The target is the transcriptional repressor NrdR from Corynebacterium glutamicum.

Target sequence: MYCPFCQHDHSKVIDSRVIDAGSAIRRRRECSKCEGRFTTIEKAVLLVVKRNGVTEPFSREKVVTGVRRACQGRDVSDDALKRLAQQVEETVRSNGSSQVRANDIGLAILDPLRELDEVAYLRFASVYKSFDSADDFEKEIRLMRRRGRD

Starting minibinder sequence: DEDEDFLIIAKEDFEKYYVVYFNPDNLDNIRVYFVDLDDGTDEEKYVATFSSADEFIEWLKKQ

A model of the two together, with the target as the first chain:
């Protein structure tokens, strides 16, 4: 691995820690030439396949941002959202593939979100529904009103 | 009741979606915004306003 300071191609690992519930290894390295110290993170590859075939790394932050929107006006903490995003990552990684469709990420959100807040779930679950008529839309609204009442 | 609620509707994927605001008691002012998480922001960009559920659904089917 190239040293980020002097570009020498040899370093030694001086510390290793398992992080992210076993899904990553944090390593502290020291360059054999300049003695500069730097940190690396080793993680299994997980790519999101977009509709147009482009791939990008899985992002917990995108999951949190999308779910946070569904939770607007609800009593849901940021820590709960971060826990949910971690659960989603664990679910999609459990299939053993290095790639996942964006749609499969959305599906993996549904069960944890429903347990967290049913109104937020109904707002978000509409991602996977077809609305073919004004009646379909109105039925969803009525369901949300019933579930939002104490 | 004047409380506003919303739904999230995706046509492509989890990361690109519409946020549809409405008053549950009166569907004569349905406001639609677009969110693209790939832009690095969570900003809602205005798309359209509809005066009825029928108009909104007609528009939605074309997206």
């Amino acid at each position: 691995m190239y040293c980020p300071f002097c570009q020498h191609d040899h370093s030694k690992v001086i510390d290793s820690r398992v992080i992210d519930a076993g899904s990553a290894i944090r390593r502290r390295r020291e360059c054999s030439k300049c003695e500069g110290r730097f940190t690396t993170i080793e993680k299994a590859v997980l790519l999101v396949v977009k509709r147009n075939g482009v791939t990008e790394p899985f992002s917990r932050e995108k999951v949190v941002t999308g779910v946070r929107r569904a939770c607007q006006g609800r009593d849901v903490s940021d820590d709960a959202l971060k826990r949910l995003a971690q659960q989603v990552e664990e679910t999609v990684r459990s299939n053993g593939s290095s790639q996942v469709r964006a749609n499969d990420i959305g599906l993996a959100i549904l069960d944890p979100l429903r347990e967290l807040d049913e109104v937020a779930y109904l707002r978000f679950a509409s991602v996977y529904k077809s609305f073919d008529s004004a009646d379909d839309f109105e039925k969803e609204i009525r369901l949300m009103r019933r579930r939002g009442r104490d | 009741d004047e409380d506003e609620d919303f739904l999230i509707i995706a046509k492509e994927d989890f990361e690109k979606y519409y946020v549809v605001y409405f008053n549950p008691d009166n569907l004569d002012n349905i406001r639609v915004y677009f969110v693209d998480l790939d832009d690095g922001t969570d900003e809602e960009k205005y798309v359209a306003t509809f005066s009825s559920a029928d108009e909104f659904i007609e528009w939605l089917k074309k997206q």

Every structure and effect described here is predicted, and none rests on a binding measurement.

## Design 1: position 14

The edit is F to W at position 14, in a binder loop. Predicted binding is improved over the starting design. Both rings sit among the target's K62, V63, I105, G106, I109 and F124, but the indole NH also donates a hydrogen bond to the backbone of target A102. This polar anchor in a largely hydrophobic pocket probably explains the gain. The design becomes the reference, the best so far and the base for further edits.

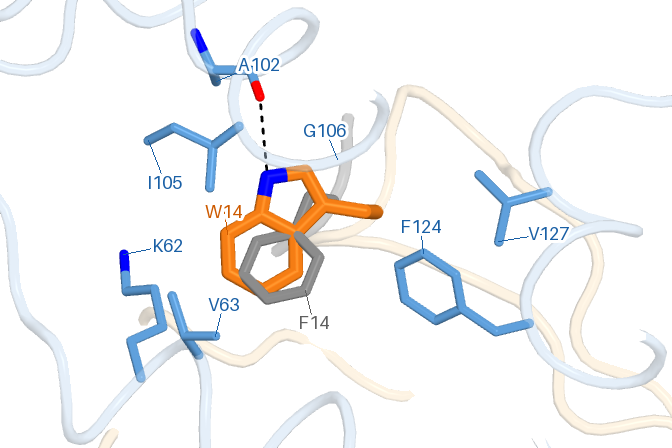
F to W at position 14, with the old side chain gray, the new one orange and target residues, including A102, I105 and F124, blue. Each close-up shows one of several predicted models, with close polar atoms joined by dashes; the text counts only contacts that most of the models share.

## Design 2: position 6

Changing F to Q at position 6, on the binder's first strand, reduces predicted binding. The phenyl ring lies against target A70, Q72 and R123, whereas glutamine reaches only R123. A broad nonpolar face seems to suit this patch better than a flexible amide.

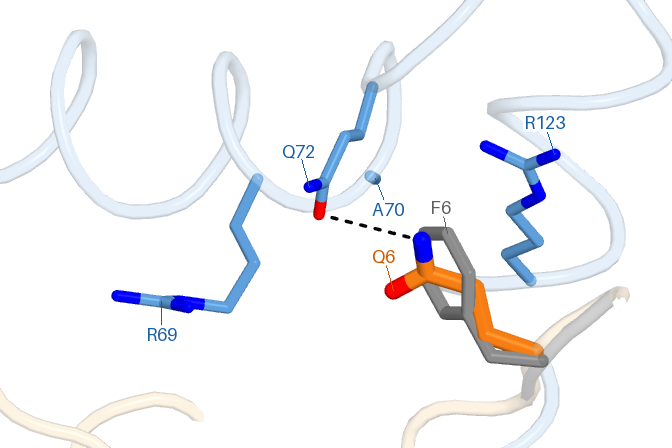
F to Q at position 6, beside target A70, Q72 and R123.

## Design 3: position 57

With I to Q at position 57, in the binder's helix, the design is expected to be a weaker binder. Isoleucine rests on target F131 and S133. Glutamine touches target D132, S133 and A134 and hydrogen-bonds to the F131 backbone, which apparently does not repay the loss of hydrophobic contact.

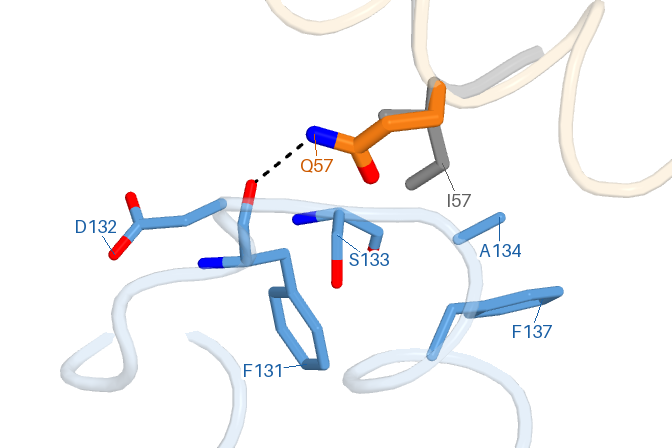
I to Q at position 57, near target F131, D132, S133 and A134.

## Design 4: positions 6, 38, 44 and 56

The edits are F to A at position 6, D to A at 38, E to K at 44 and F to L at 56. Predicted binding is reduced. The alanines give up the ring's packing and the salt bridges to target K50 and K62. Lysine turns an attraction to target R69 into a repulsion, while leucine still meets target F137. The costs cannot be separated.

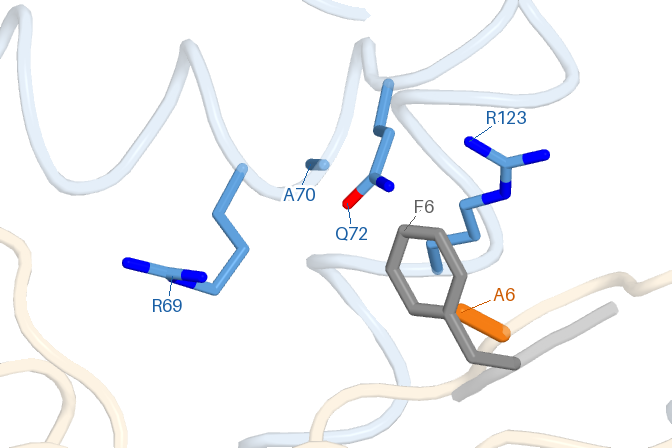
F to A at position 6, with target R69, A70, Q72 and R123.

## Design 5: positions 22, 38, 42 and 61

This design combines F to L at position 22, D to W at both 38 and 42, and K to L at 61. It is expected to be a far weaker binder. The tryptophans find target surface to lean on, but the salt bridges from position 38 to target K50 and K62 disappear, as do hydrogen bonds to target R69 and D132. Binder L22 keeps its neighbours. Added bulk seems a poor substitute for these polar contacts.

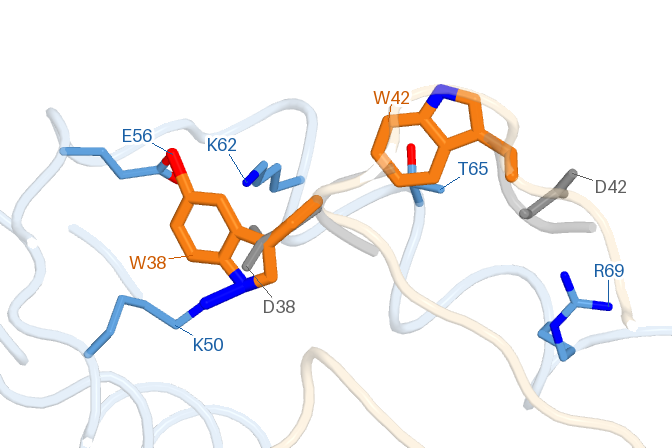
D to W at positions 38 and 42, near target K50, K62, T65 and R69.

## Design 6: position 56

F to T at position 56, in the helix, reduces predicted binding. The binder's ring meets the ring of target F137, while threonine makes no lasting contact with the target. It is probably too short to span the gap.

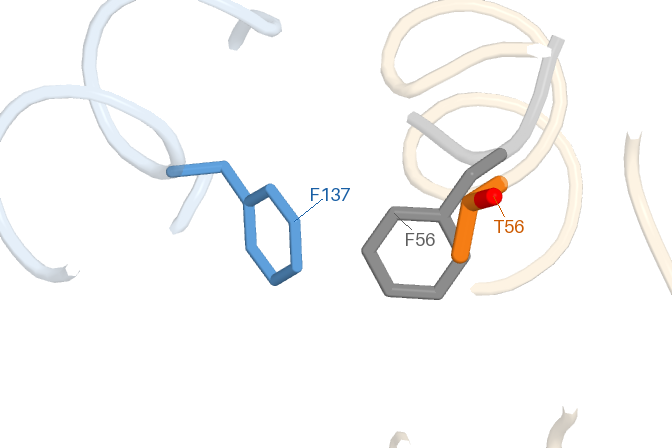
F to T at position 56, opposite target F137.

## Design 7: position 27

A loop edit, L to W at position 27, is expected to give a weaker binder. Both residues touch target F137, E138 and I141, so the larger ring gains no new partner. Elsewhere, binder L7 loses target E140 and binder V20 loses target F137, suggesting that the bulk disturbs nearby packing.

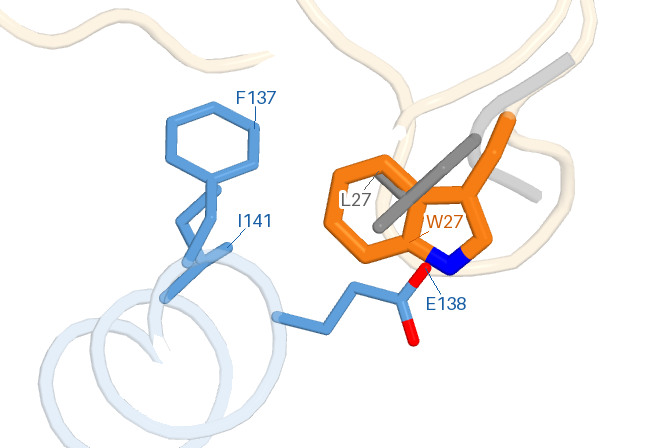
L to W at position 27, against target F137, E138 and I141.

## Design 8: positions 6, 7, 43 and 44

Here F to M at position 6 comes with L to A at 7, E to R at 43 and E to I at 44. Predicted binding is reduced. Methionine keeps only target R123, and alanine largely vacates leucine's place among target S126, F137, E140 and M144. Isoleucine forfeits the salt bridge to target R69, while position 43 stays off the interface. Any of these losses may contribute.

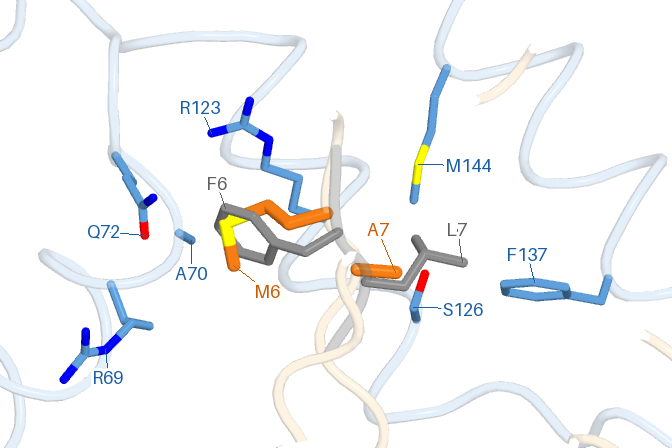
F to M at position 6 and L to A at 7, near target R123, S126, F137 and M144.

## Design 9: positions 6, 12, 57 and 60

The edits are F to D at position 6, E to F at 12, I to T at 57 and L to F at 60. A weaker binder is expected. Aspartate trades the ring's packing for a salt bridge to target R123, but binder D5 loses its own bridge there. Position 12 keeps its backbone hydrogen bond to target R51. Threonine bonds to the backbone of target A134 and binder F60 reaches target F131, apparently without offsetting the losses.

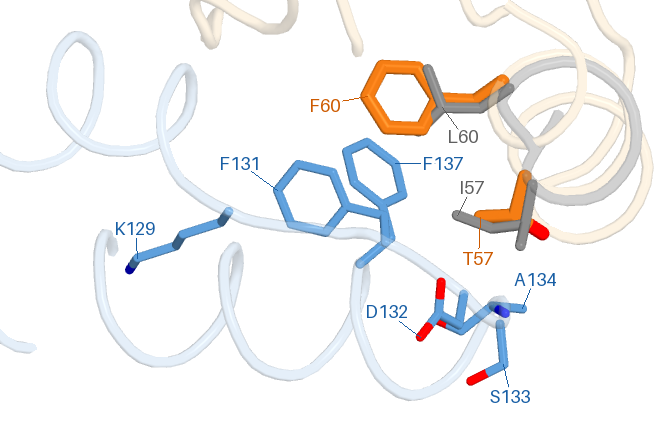
I to T at position 57 and L to F at 60, beside target F131, S133 and A134.

## Design 10: positions 6, 15, 25 and 54

Together, F to Q at position 6, E to Q at 15, D to W at 25 and D to Y at 54 reduce predicted binding. Binder Q6 exchanges some packing for hydrogen bonds. At position 15, salt bridges to target K50 and K62 become hydrogen bonds, and at 25 a bridge to target R145 becomes simple packing. Position 54 remains peripheral. Lost charge pairing may add to the cost of Q6 seen in design 2.

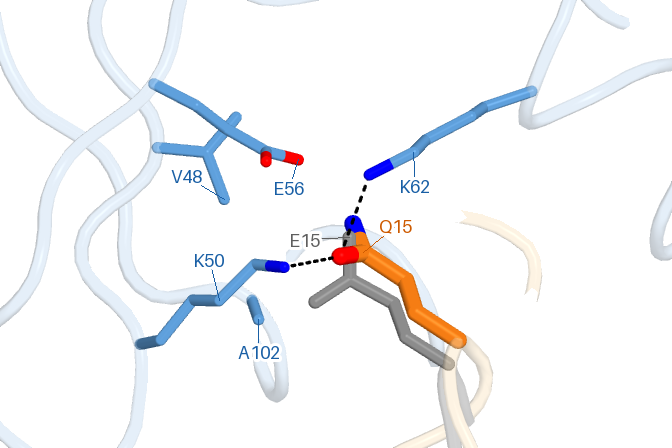
E to Q at position 15, with target K50, E56 and K62.

## Design 11: position 14

With W to Y at position 14, predicted binding is reduced. Tyrosine contacts the same pocket walls but lacks the hydrogen bond to the backbone of target A102. Phenylalanine lacks it too, which supports the inference that tryptophan's advantage is a well-placed donor.

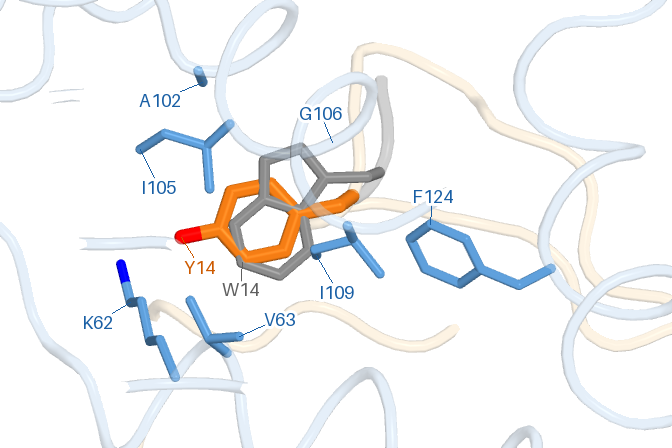
W to Y at position 14, among target V63, A102, I105 and F124.

## Design 12: position 10

A to V at position 10, on the first strand, is expected to make a weaker binder. Either side chain touches target V127, but with valine present, binder I8 loses both its packing and its backbone hydrogen bond there. The branched side chain may prop the strand away from the target.

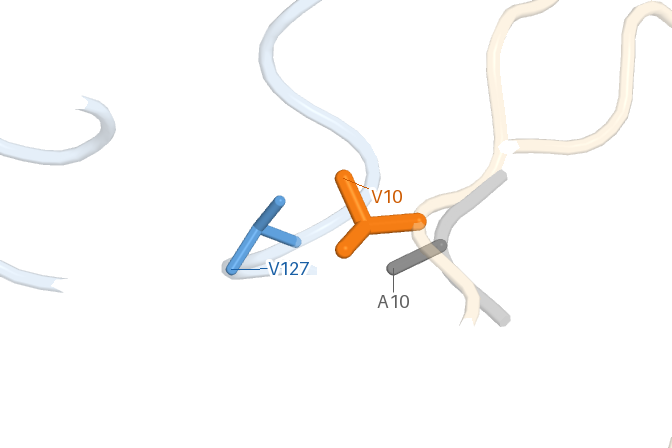
A to V at position 10, next to target V127.

## Design 13: position 8

I to M at position 8, on the same strand, improves predicted binding. The backbone hydrogen bonds to target R123 and V127 persist. The side chain keeps target A70 and exchanges V127 for R123 and F124, so the longer, unbranched methionine probably fits further into the site. This design, carrying W14 and M8, becomes the reference.

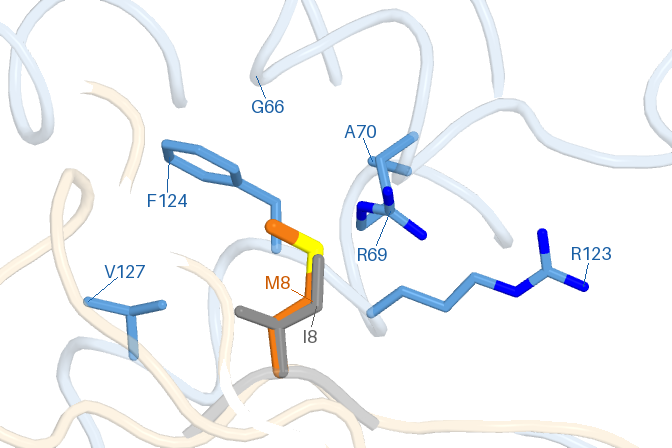
I to M at position 8, among target A70, R123, F124 and V127.

## Design 14: position 57

After I to V at position 57, predicted binding is reduced. Valine keeps target S133 but touches D132 in place of F131. Although binder L60 now reaches target F131, the result suggests, as glutamine does, that isoleucine's nonpolar reach is useful here.

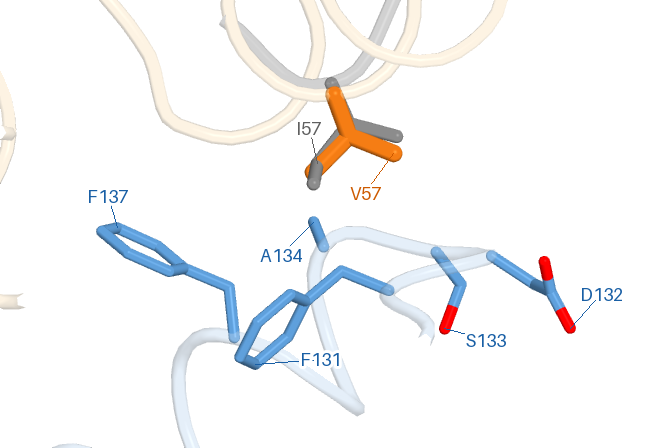
I to V at position 57, near target F131, D132 and S133.

## Design 15: positions 6, 15, 17 and 53

The edits are F to L at position 6, E to G at 15, Y to W at 17 and A to M at 53. Predicted binding is greatly reduced. Leucine moves to target M144, glycine abandons the salt bridges to target K50 and K62, and tryptophan spreads over target T65, G66 and R69. Methionine adds target F137. The whole binder shifts on the target, so no single edit can be blamed.

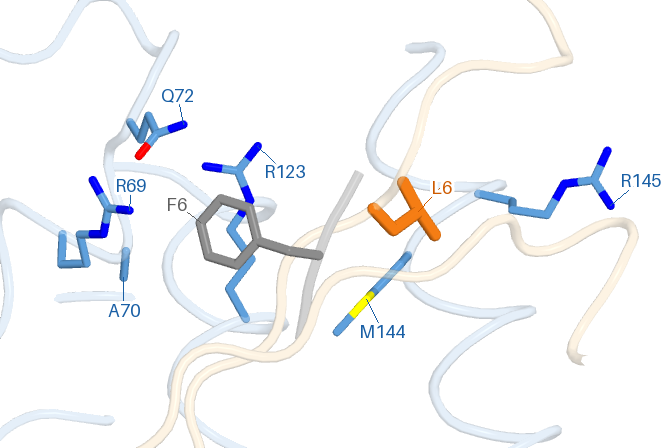
F to L at position 6, with target Q72, R123 and M144.

## Design 16: position 7

L to Q at position 7 gives what is expected to be a weaker binder. Glutamine hydrogen-bonds to target S126 and retains M144, but loses leucine's contacts with target F137 and E140. Hydrophobic coverage again appears to be worth more than the new bond.

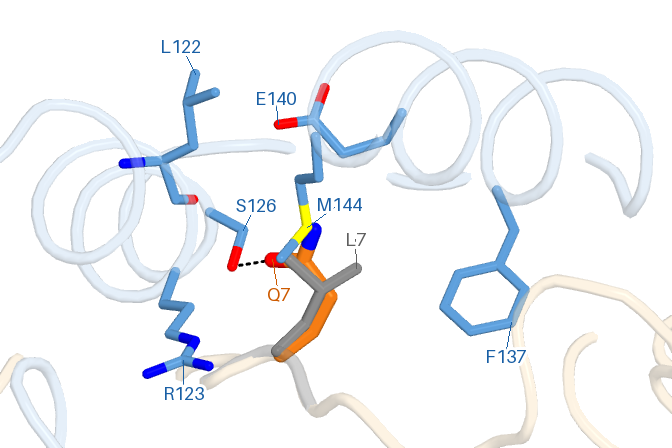
L to Q at position 7, among target S126, F137, E140 and M144.

## Design 17: positions 13, 14, 22 and 53

This design joins D to W at position 13, W to F at 14, F to V at 22 and A to M at 53. A far weaker binder is expected. Binder W13 settles against target A102 and I105, while binder F14 lacks the A102 hydrogen bond and touches only target V63, I109 and F124. Valine loses target F137 as methionine gains it. The new tryptophan may crowd its neighbour, though that effect is not isolated.

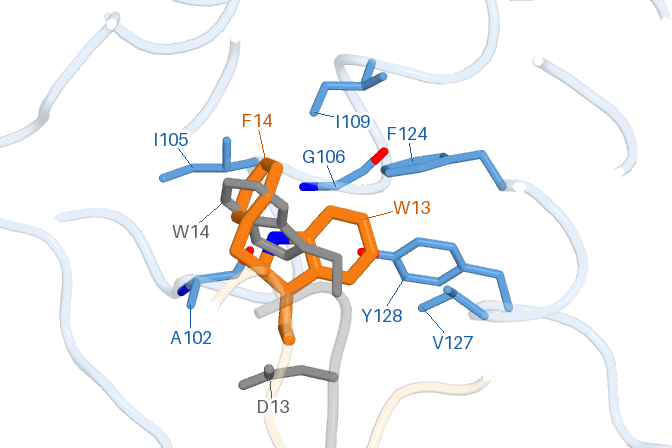
W to F at position 14 and D to W at 13, near target A102, I105, I109 and F124.

## Design 18: positions 3, 17, 45 and 54

The edits are D to N at position 3, Y to F at 17, K to E at 45 and D to K at 54. Predicted binding is improved. Binder F17, on the second strand, stays against target R69 without tyrosine's hydrogen bond, and the other edited positions make little or no contact. Binder F6, M8 and L37 gain target A70, R69 and G66, respectively. Packing may be closer, but the contacts do not reveal which edit helps. All four pass into the reference.

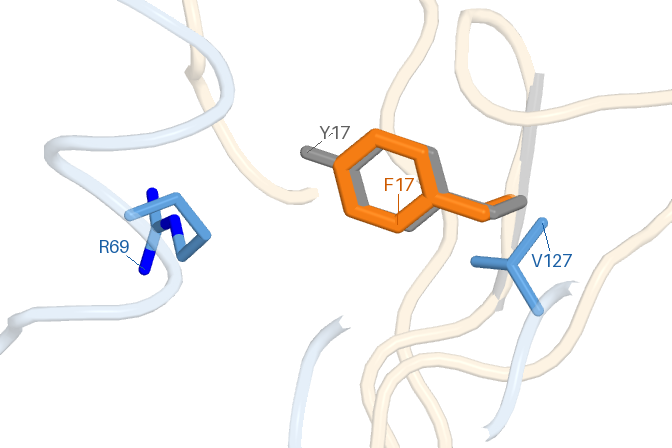
Y to F at position 17, with target R69 and V127.

## Design 19: positions 8, 39, 53 and 57

M to P at position 8, D to K at 39, A to S at 53 and I to V at 57 together reduce predicted binding greatly. Proline has no backbone NH, and the strand's backbone hydrogen bonds to target R123 and V127 vanish with most of methionine's packing. Lysine stays clear of the target, serine bonds to target E138, and valine trades target F137 for A134. Broken backbone pairing is a plausible cause, although valine alone is also unfavorable in design 14.

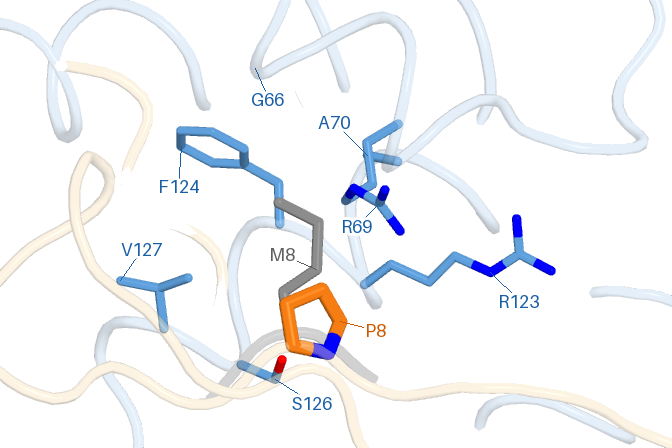
M to P at position 8, beside target R123, F124, S126 and V127.

## What the predictions favor

The best design is design 18, which is expected to be a far stronger binder than the start. It carries F to W at position 14, I to M at 8, and the jointly introduced D to N at 3, Y to F at 17, K to E at 45 and D to K at 54.

Final sequence: DENEDFLMIAKEDWEKFYVVYFNPDNLDNIRVYFVDLDDGTDEEEYVATFSSAKEFIEWLKKQ

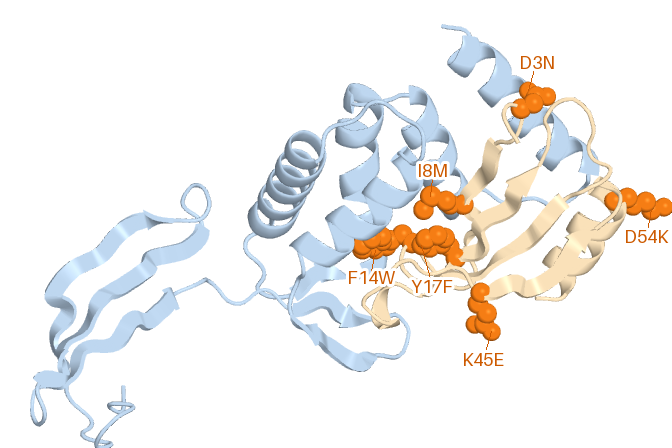
The final complex, with the target pale blue, the binder pale orange and side chains that differ from the start as orange spheres.

The predictions favor a binder strand whose backbone pairs with target R123 and V127, carrying an aromatic F6, a hydrophobic L7, a flexible M8 and a small A10. In the following loop they favor W14, which occupies a hydrophobic pocket and bonds to the backbone of target A102.

Binder F22, L27, F56 and I57 cover the surface around target F137 and I141, and binder F17 lies on target R69. Acidic binder residues meet the target's basic ones: E15 and D38 face K50 and K62, D42 and E44 face R69, D5 faces R123, and D25 faces R145. The value of these pairs is less certain, since none is edited alone.

The predictions disfavor polar replacements at binder positions 6, 7, 56 and 57, a shorter side chain at 57, extra bulk at 10 or 27, and probably proline at 8. A new hydrogen bond seems most useful when it leaves the hydrophobic fit intact.